User: The target is an HTH marR-type domain-containing protein from Actinomycetes: MRLVTSRDLTLLFTALAAACETKVRARMAEAGHSEVRTVHGYVFQHLLTGPVRVTDLAGLLGMTPQGASKVAAEMERVGYVARRVSPDDQRARVIEITPYGREAVEAGRAARAAVTEELLGALEAPEEFLDGLTRLSDATGALRDLLARRLRPQ

The starting minibinder, 77 residues long, is: MTKEEREAEDKEKKALSLRKAEILSGLIEKGLGKELKAKIENAKDKAEILDHLVDAEYEAESDEAKGFLGAMQHNFF

Modelled complex:
Amino acid sequence: MRLVTSRDLTLLFTALAAACETKVRARMAEAGHSEVRTVHGYVFQHLLTGPVRVTDLAGLLGMTPQGASKVAAEMERVGYVARRVSPDDQRARVIEITPYGREAVEAGRAARAAVTEELLGALEAPEEFLDGLTRLSDATGALRDLLARRLRPQ
Amino acid sequence: MTKEEREAEDKEKKALSLRKAEILSGLIEKGLGKELKAKIENAKDKAEILDHLVDAEYEAESDEAKGFLGAMQHNFF
């Protein structure tokens, strides 16, 4: 037993973040989305406001052009996006979210909500916990900084 | 290269080294393979690190490893 590590917030937050990802993935699989990956969520965020040029995707994701192209091809293979020629430029290609991709977005929202309920249900005083966590987030700016990265305009 | 450009480049190299150290520490604690460790160590920029994390999550054999690698990605997008 490692009693010192049980009070280490940096370790606890790392372990809990990984556990949350695992729990969300399991619920996504139950909803029929076993091939969803973390990167897909970021691609979806950019596609919910409209089609995205394939050549812009790398910059939006902060990936290499090769890495972003691989992600786009995989999402097309899974059925989350469809590729088409831009109506404004016959040489440009865009990707857009499909109905199945929209289903995955909704399933992801539901999965995150369910994991939240599960975790808070393990606590005797969930509101005090959330208040404390909110104060830590405010003091560090952590959630604000994360949201700024996820919501950058095209 | 101007002084401002050199200072910005040095700051970015320092930030990259710190990000690598954070990832490598987590990989050691989870016992994730030395092949991924080498890829992270050799990455030239943040984009290459993210590419490797995305690939590693896809290739991971366990849900626990996928969960850890997925959580790490949120710091890089």
């Amino acid at each position: 037993m490692r009693l010192v590590t049980s009070r280490d917030l940096t370790l606890l937050f790392t372990a809990l973040a990984a556990a949350c990802e695992t729990k969300v993935r399991a619920r996504m699989a139950e909803a029929g989305h076993s091939e969803v990956r973390t990167v897909h969520g970021y691609v979806f965020q950019h596609l919910l406001t409209g089609p995205v040029r394939v050549t812009d995707l790398a910059g939006l994701l902060g990936m290499t052009p090769q890495g972003a192209s691989k992600v786009a091809a995989e999402m097309e293979r899974v059925g989350y996006v469809a590729r088409r020629v831009s109506p404004d430029d016959q040489r440009a290609r865009v990707i857009e979210i499909t109905p199945y991709g929209r289903e995955a977005v909704e399933a992801g929202r539901a999965a995150r909500a369910a994991v939240t309920e599960e975790l808070l249900g393990a606590l005797e005083a969930p509101e005090e916990f959330l208040d404390g966590l909110t104060r830590l987030s405010d003091a560090t700016g952590a959630l604000r900084d994360l949201l700024a990265r996820r919501l950058r305009p095209q | 290269m101007t002084k401002e450009e050199r200072e910005a480049e040095d700051k970015e190299k320092k930030a990259l080294s710190l990000r690598k150290a954070e990832i490598l520490s987590g990989l050691i604690e989870k016992g994730l393979g030395k092949e991924l460790k080498a890829k992270i160590e050799n990455a030239k920029d943040k984009a290459e690190i993210l590419d490797h994390l995305v690939d590693a999550e896809y290739e991971a054999e366990s849900d626990e490893a996928k969960g850890f690698l997925g959580a790490m990605q949120h710091n890089f997008f």

Where do they meet?

Reply: The site is mostly helical. Binder helix 3 lies against target V39 and the loop residues M63 and T64, and forms salt bridges with target R25 and K70. Helix 4 and the tail reach target A17, E21, Y42 and L61. All structures and changes in binding here are computed predictions, not laboratory measurements.

User: What does F77→L do to the binder as a first step?

Reply: It leaves the score about the same. At the binder's tail, leucine rests against target V39, Y42 and L61 just as phenylalanine does, so the ring seems dispensable. The start remains the current lead, which only a superior variant replaces.

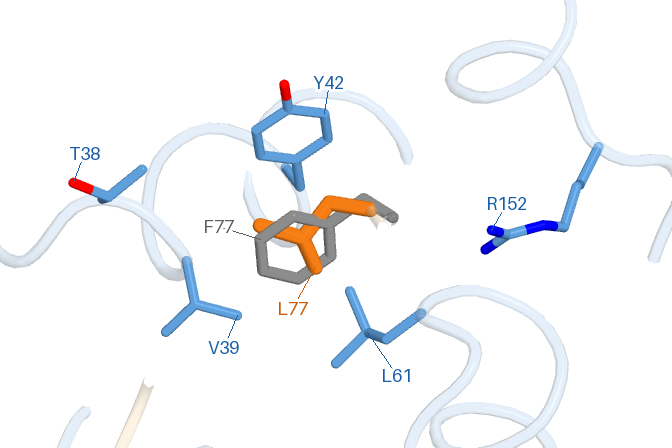
F77→L beside target V39, Y42 and L61, with the old side chain gray, the new one orange and target residues blue. Here and below, any dashes link polar atoms that lie close in one sampled model; only those that persist from model to model count as bonds in the text.

User: And G70→L?

Reply: That mutation is inferior by the score. In helix 4, glycine only grazes target E21 and T38. Leucine presses against T38, and despite new contacts elsewhere, binder E57 loses its bonds to target R25 and T38. The added bulk may disrupt that polar network.

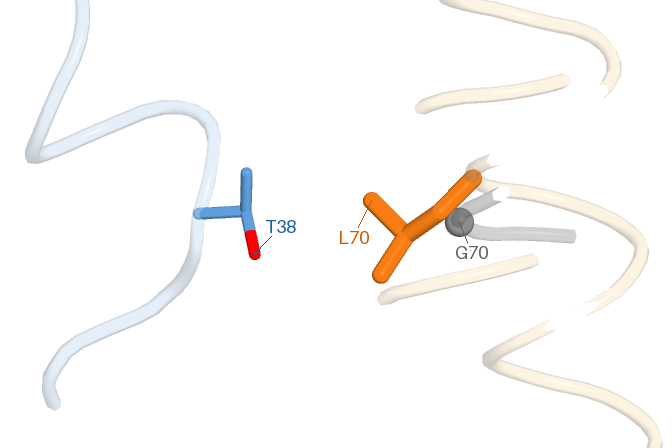
G70→L near target T38, with the old binder laid onto the new pose.

User: How does A47→T/L50→F fare?

Reply: By the score, the pair is inferior. In helix 3, threonine keeps alanine's contacts with target M63 and T64. Phenylalanine extends beyond M63 to target V39 and Y42, while binder F77 loses V39. The rings may compete for space, but neither mutation is tested alone.

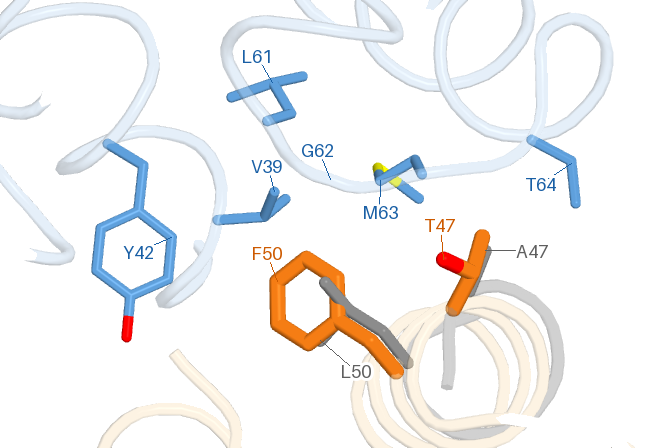
A47→T/L50→F among target V39, Y42, M63 and T64.

User: What about E48→S/E57→R?

Reply: It is far inferior to the current lead, and the binder can no longer be placed reliably. Beforehand, binder E48 hardly meets target T64, whereas E57 bonds to target R25 and T38. Arginine facing R25 plausibly turns attraction into repulsion, though E48→S may contribute.

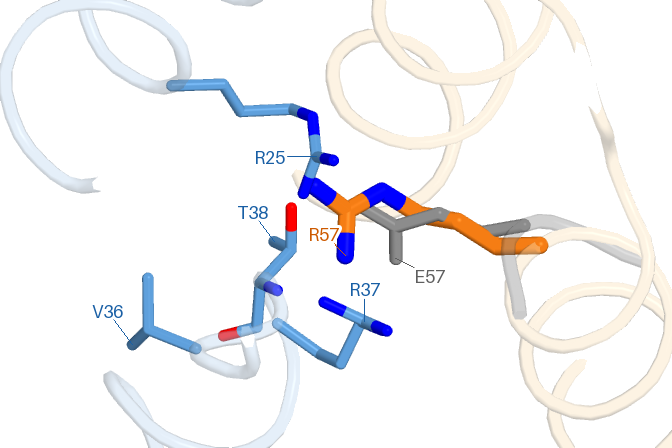
E57→R with target R25, R37 and T38.

User: Does Y58→E change anything?

Reply: The score hardly moves. Tyrosine in helix 3 leans on target R37. Glutamate keeps that contact and adds a salt bridge, but also approaches the negative target E74, so attraction and repulsion may cancel.

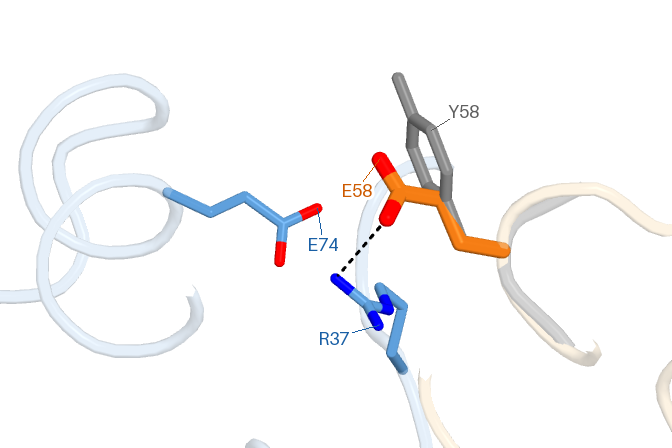
Y58→E with target R37 and E74.

User: What happens with A47→L?

Reply: The result is inferior by the score. Alanine touches target M63 and T64, while leucine holds only M63, and binder E57 gains contact with target R37. In this design, the larger side chain may sit less comfortably against the loop.

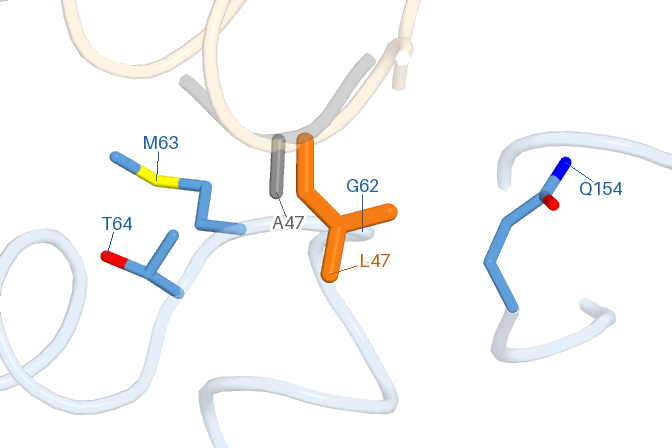
A47→L beside target G62, M63 and T64.

User: And a leucine through D51→L?

Reply: This step scores as inferior. Aspartate in helix 3 hydrogen-bonds to target T64, backbone included, which a leucine side chain cannot do. Leucine only skims the loop, and binder A47 and Y58 lose contact with target T64 and R37, respectively. The aspartate probably anchors the helix.

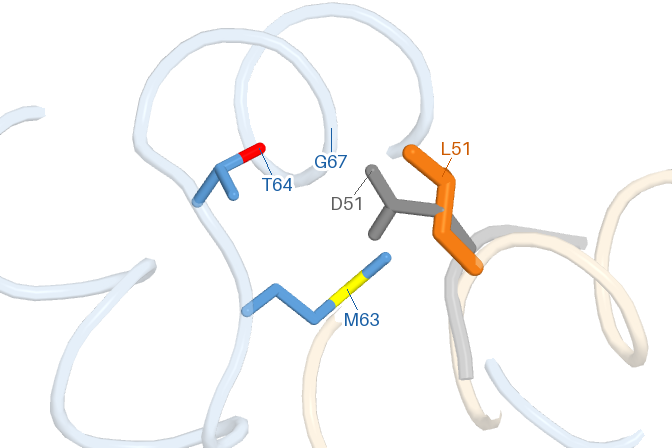
D51→L near target M63, T64 and G67.

User: How about H74→L?

Reply: It scores level with the current lead. Histidine in helix 4 hydrogen-bonds to target E21 and Y42, and through its backbone to R149. Leucine merely brushes them, while binder A71 gains target A18. Those bonds appear to matter less than the ones from binder D51.

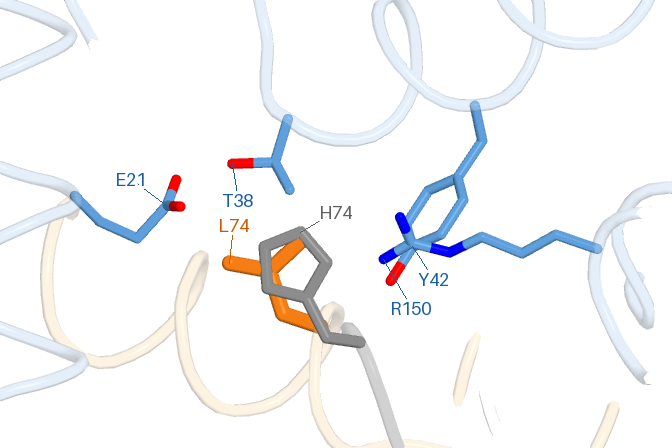
H74→L among target E21, T38 and Y42.

User: What does E64→H do?

Reply: It makes no real difference to the score. Either residue in this helix 4 position scarcely reaches target T22, so there seems little to gain or lose.

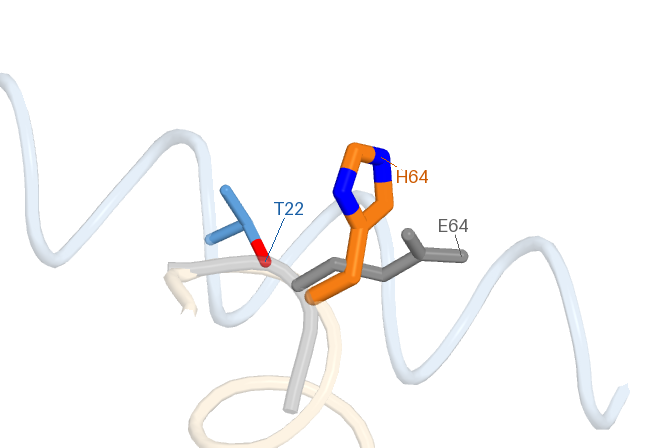
E64→H near target T22.

User: What comes of E29→L/E57→L?

Reply: The score marks it as inferior. Binder loop position 29 loses a faint contact with target L11. At 57, leucine trades the bonds to target R25 and T38 for contact with R37. Binder Y58 gains a hydrogen bond to target H40, and binder H74 meets T38. Losing E57 is the likelier cause, though it is not isolated.

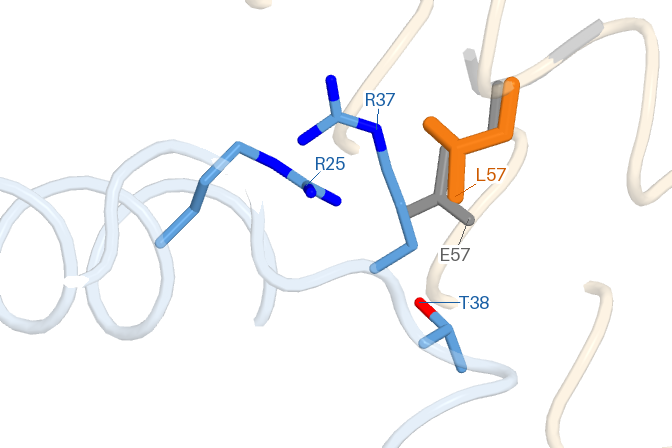
E57→L with target R25, R37 and T38.

User: And K20→Q?

Reply: This variant is superior by the score and becomes the current lead. Neither residue at this helix 1 position holds a lasting contact with the target, but binder F68 now settles against target T14 and A18. The effect looks indirect, and the contacts do not show how it arises.

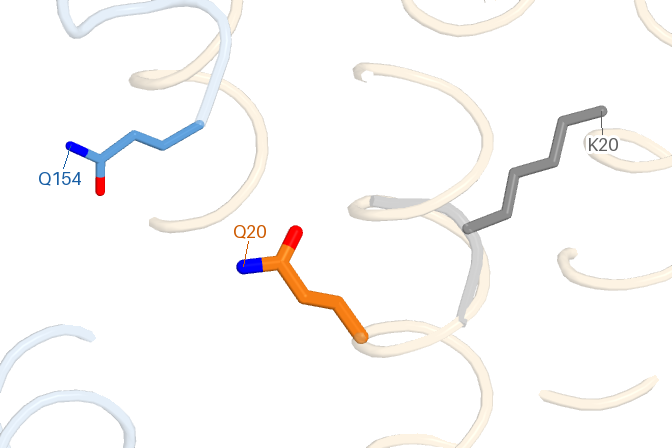
K20→Q with target Q154, the old binder laid onto the new pose.

User: With Q20 kept, what does L16→I do?

Reply: The score is essentially unchanged. The two side chains are chemically similar, and neither steadily engages the target from this part of helix 1.

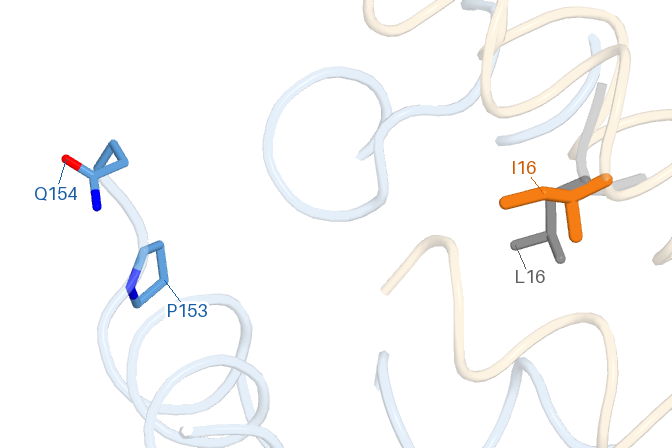
L16→I with target P153 and Q154.

User: How does A47→L fare on this background?

Reply: Here it roughly ties with the current lead. Leucine again keeps target M63 and loses T64. Binder Y58 gains target E74, while binder D63 loses its backbone bond to target T22. The earlier penalty therefore seems to depend on context.

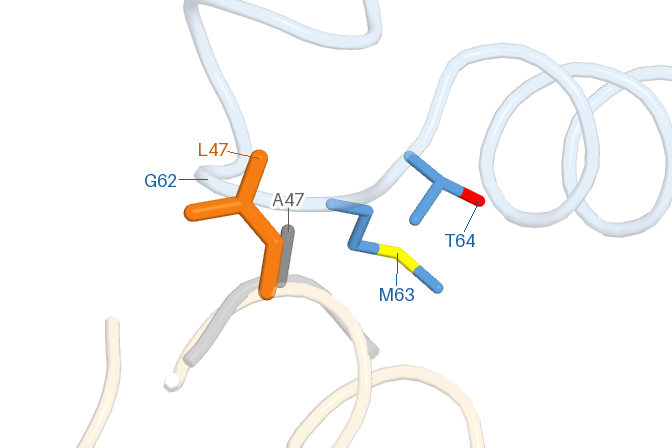
A47→L next to target G62, M63 and T64.

User: What about A21→L/F77→H?

Reply: By the score it is superior, and both mutations join the current lead. L21 in helix 1 has no stable target contact. F77 lies against target V39, Y42 and L61 and bonds through its backbone to R149, whereas histidine only grazes L61 and R149. Meanwhile, binder L24 replaces F68 against target T14. Helix 1 may be seating better, but neither mutation can take the credit alone.

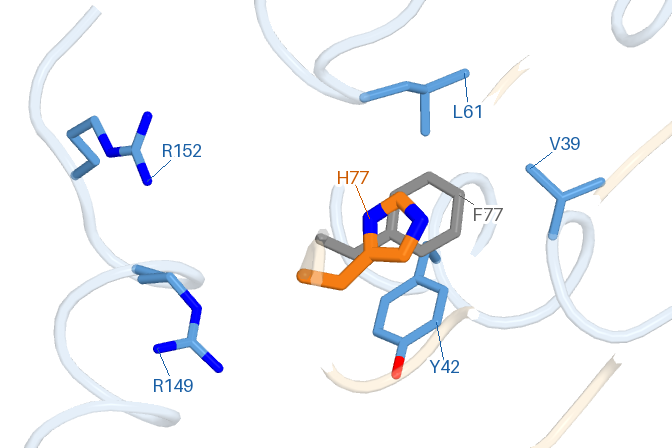
F77→H among target V39, Y42, L61 and R149.

User: What does F68→A do from there?

Reply: It gives a superior score and is carried forward. Phenylalanine in helix 4 now makes only glancing contact with target A18, as does alanine. Binder I23 gains target T14, although binder K66 nears the similarly positive target R25. Removing the ring may make room for helix 1 to approach.

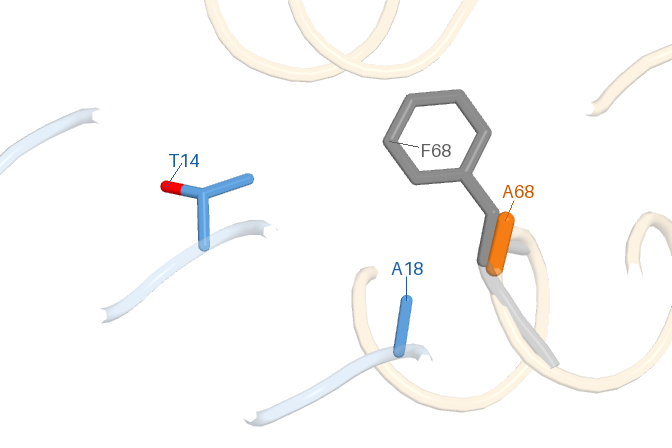
F68→A near target T14 and A18.

User: And K46→N/D63→S?

Reply: The pair scores on a par with the current lead. Position 46 in helix 3 stays at the fringe of target G62. In helix 4, serine lacks aspartate's backbone bond to target T22, but binder K66 is no longer close to the charge of target R25. These effects might offset each other.

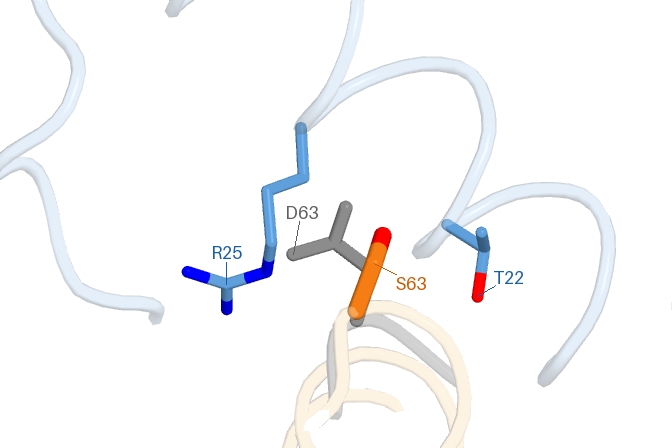
D63→S beside target T22 and R25.

User: How does L50→H/A68→D turn out?

Reply: It is far inferior by the score. Histidine keeps leucine's contact with target M63 and adds hydrogen bonds to the backbone of L61 and G62, yet binder H77 loses L61. Aspartate, like alanine, hardly touches target A18. Stripping water from polar groups near these nonpolar residues may cost more than the bonds repay, and either mutation could be responsible.

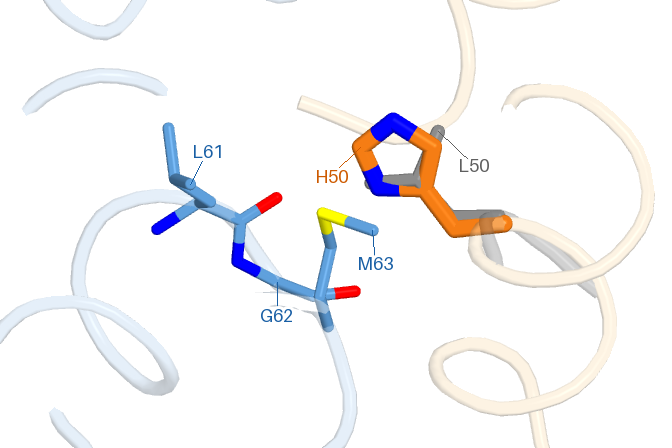
L50→H beside target L61, G62 and M63.

User: What happens with Y58→G?

Reply: The score holds about steady. Glycine gives up most of tyrosine's contact with target R37, and binder E57 loses a hydrogen bond to target T38. The ring apparently contributes little.

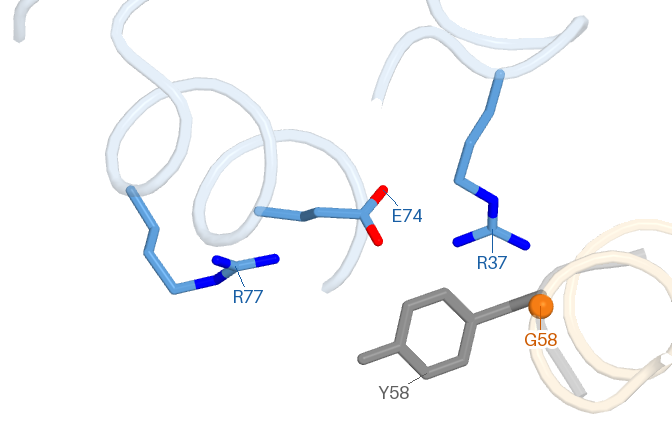
Y58→G with target R37, E74 and R77.

User: And Y58→H?

Reply: It is neither superior nor inferior to any clear degree. Histidine lies against target R37 as tyrosine does, which fits a tolerant position.

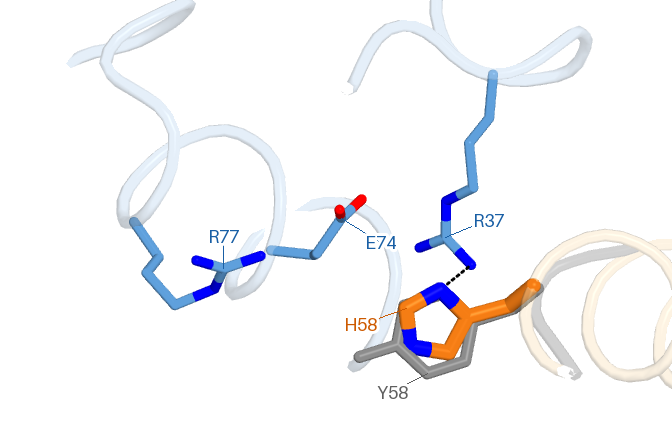
Y58→H with target R37, E74 and R77.

User: Which design ranks highest overall?

Reply: The one carrying K20→Q/A21→L/F68→A/F77→H. It is far superior to the start by the score, and its interface is predicted with confidence.

Its sequence is: MTKEEREAEDKEKKALSLRQLEILSGLIEKGLGKELKAKIENAKDKAEILDHLVDAEYEAESDEAKGALGAMQHNFH

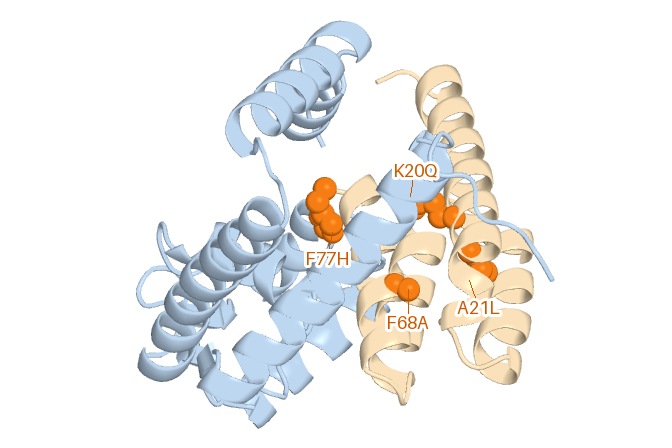
The whole final complex, with the target pale blue, the binder pale orange and side chains that differ from the start as orange spheres.

User: What does this target want from a binder?

Reply: The predictions favor a helix 3 that combines polar anchors with nonpolar packing. Binder D51 hydrogen-bonds to target T64, binder E57 pairs with target R25 and T38, and binder D55, never varied, pairs with target K70. Among these acidic residues, the modestly sized binder A47, L50 and V54 cover the patch around target M63.

They also favor a small alanine at binder position 68, with nonpolar I23 and L24 of helix 1 against target T14. Binder Q20 and the L21/H77 pair help too, for less certain reasons. In the final model, binder H74 meets target E21 and Y42, and binder H77 rests on target Y42 and L61, though both positions accept leucine in the starting design. Binder positions 16, 58 and 64 tolerate the mutations tried.

For predicted binding, avoid leucine at binder positions 51 and 70, and expect no gain from it at 47. Paired mutations also argue against removing or reversing the charge at 57, placing a ring at 50, or putting an acid at 68.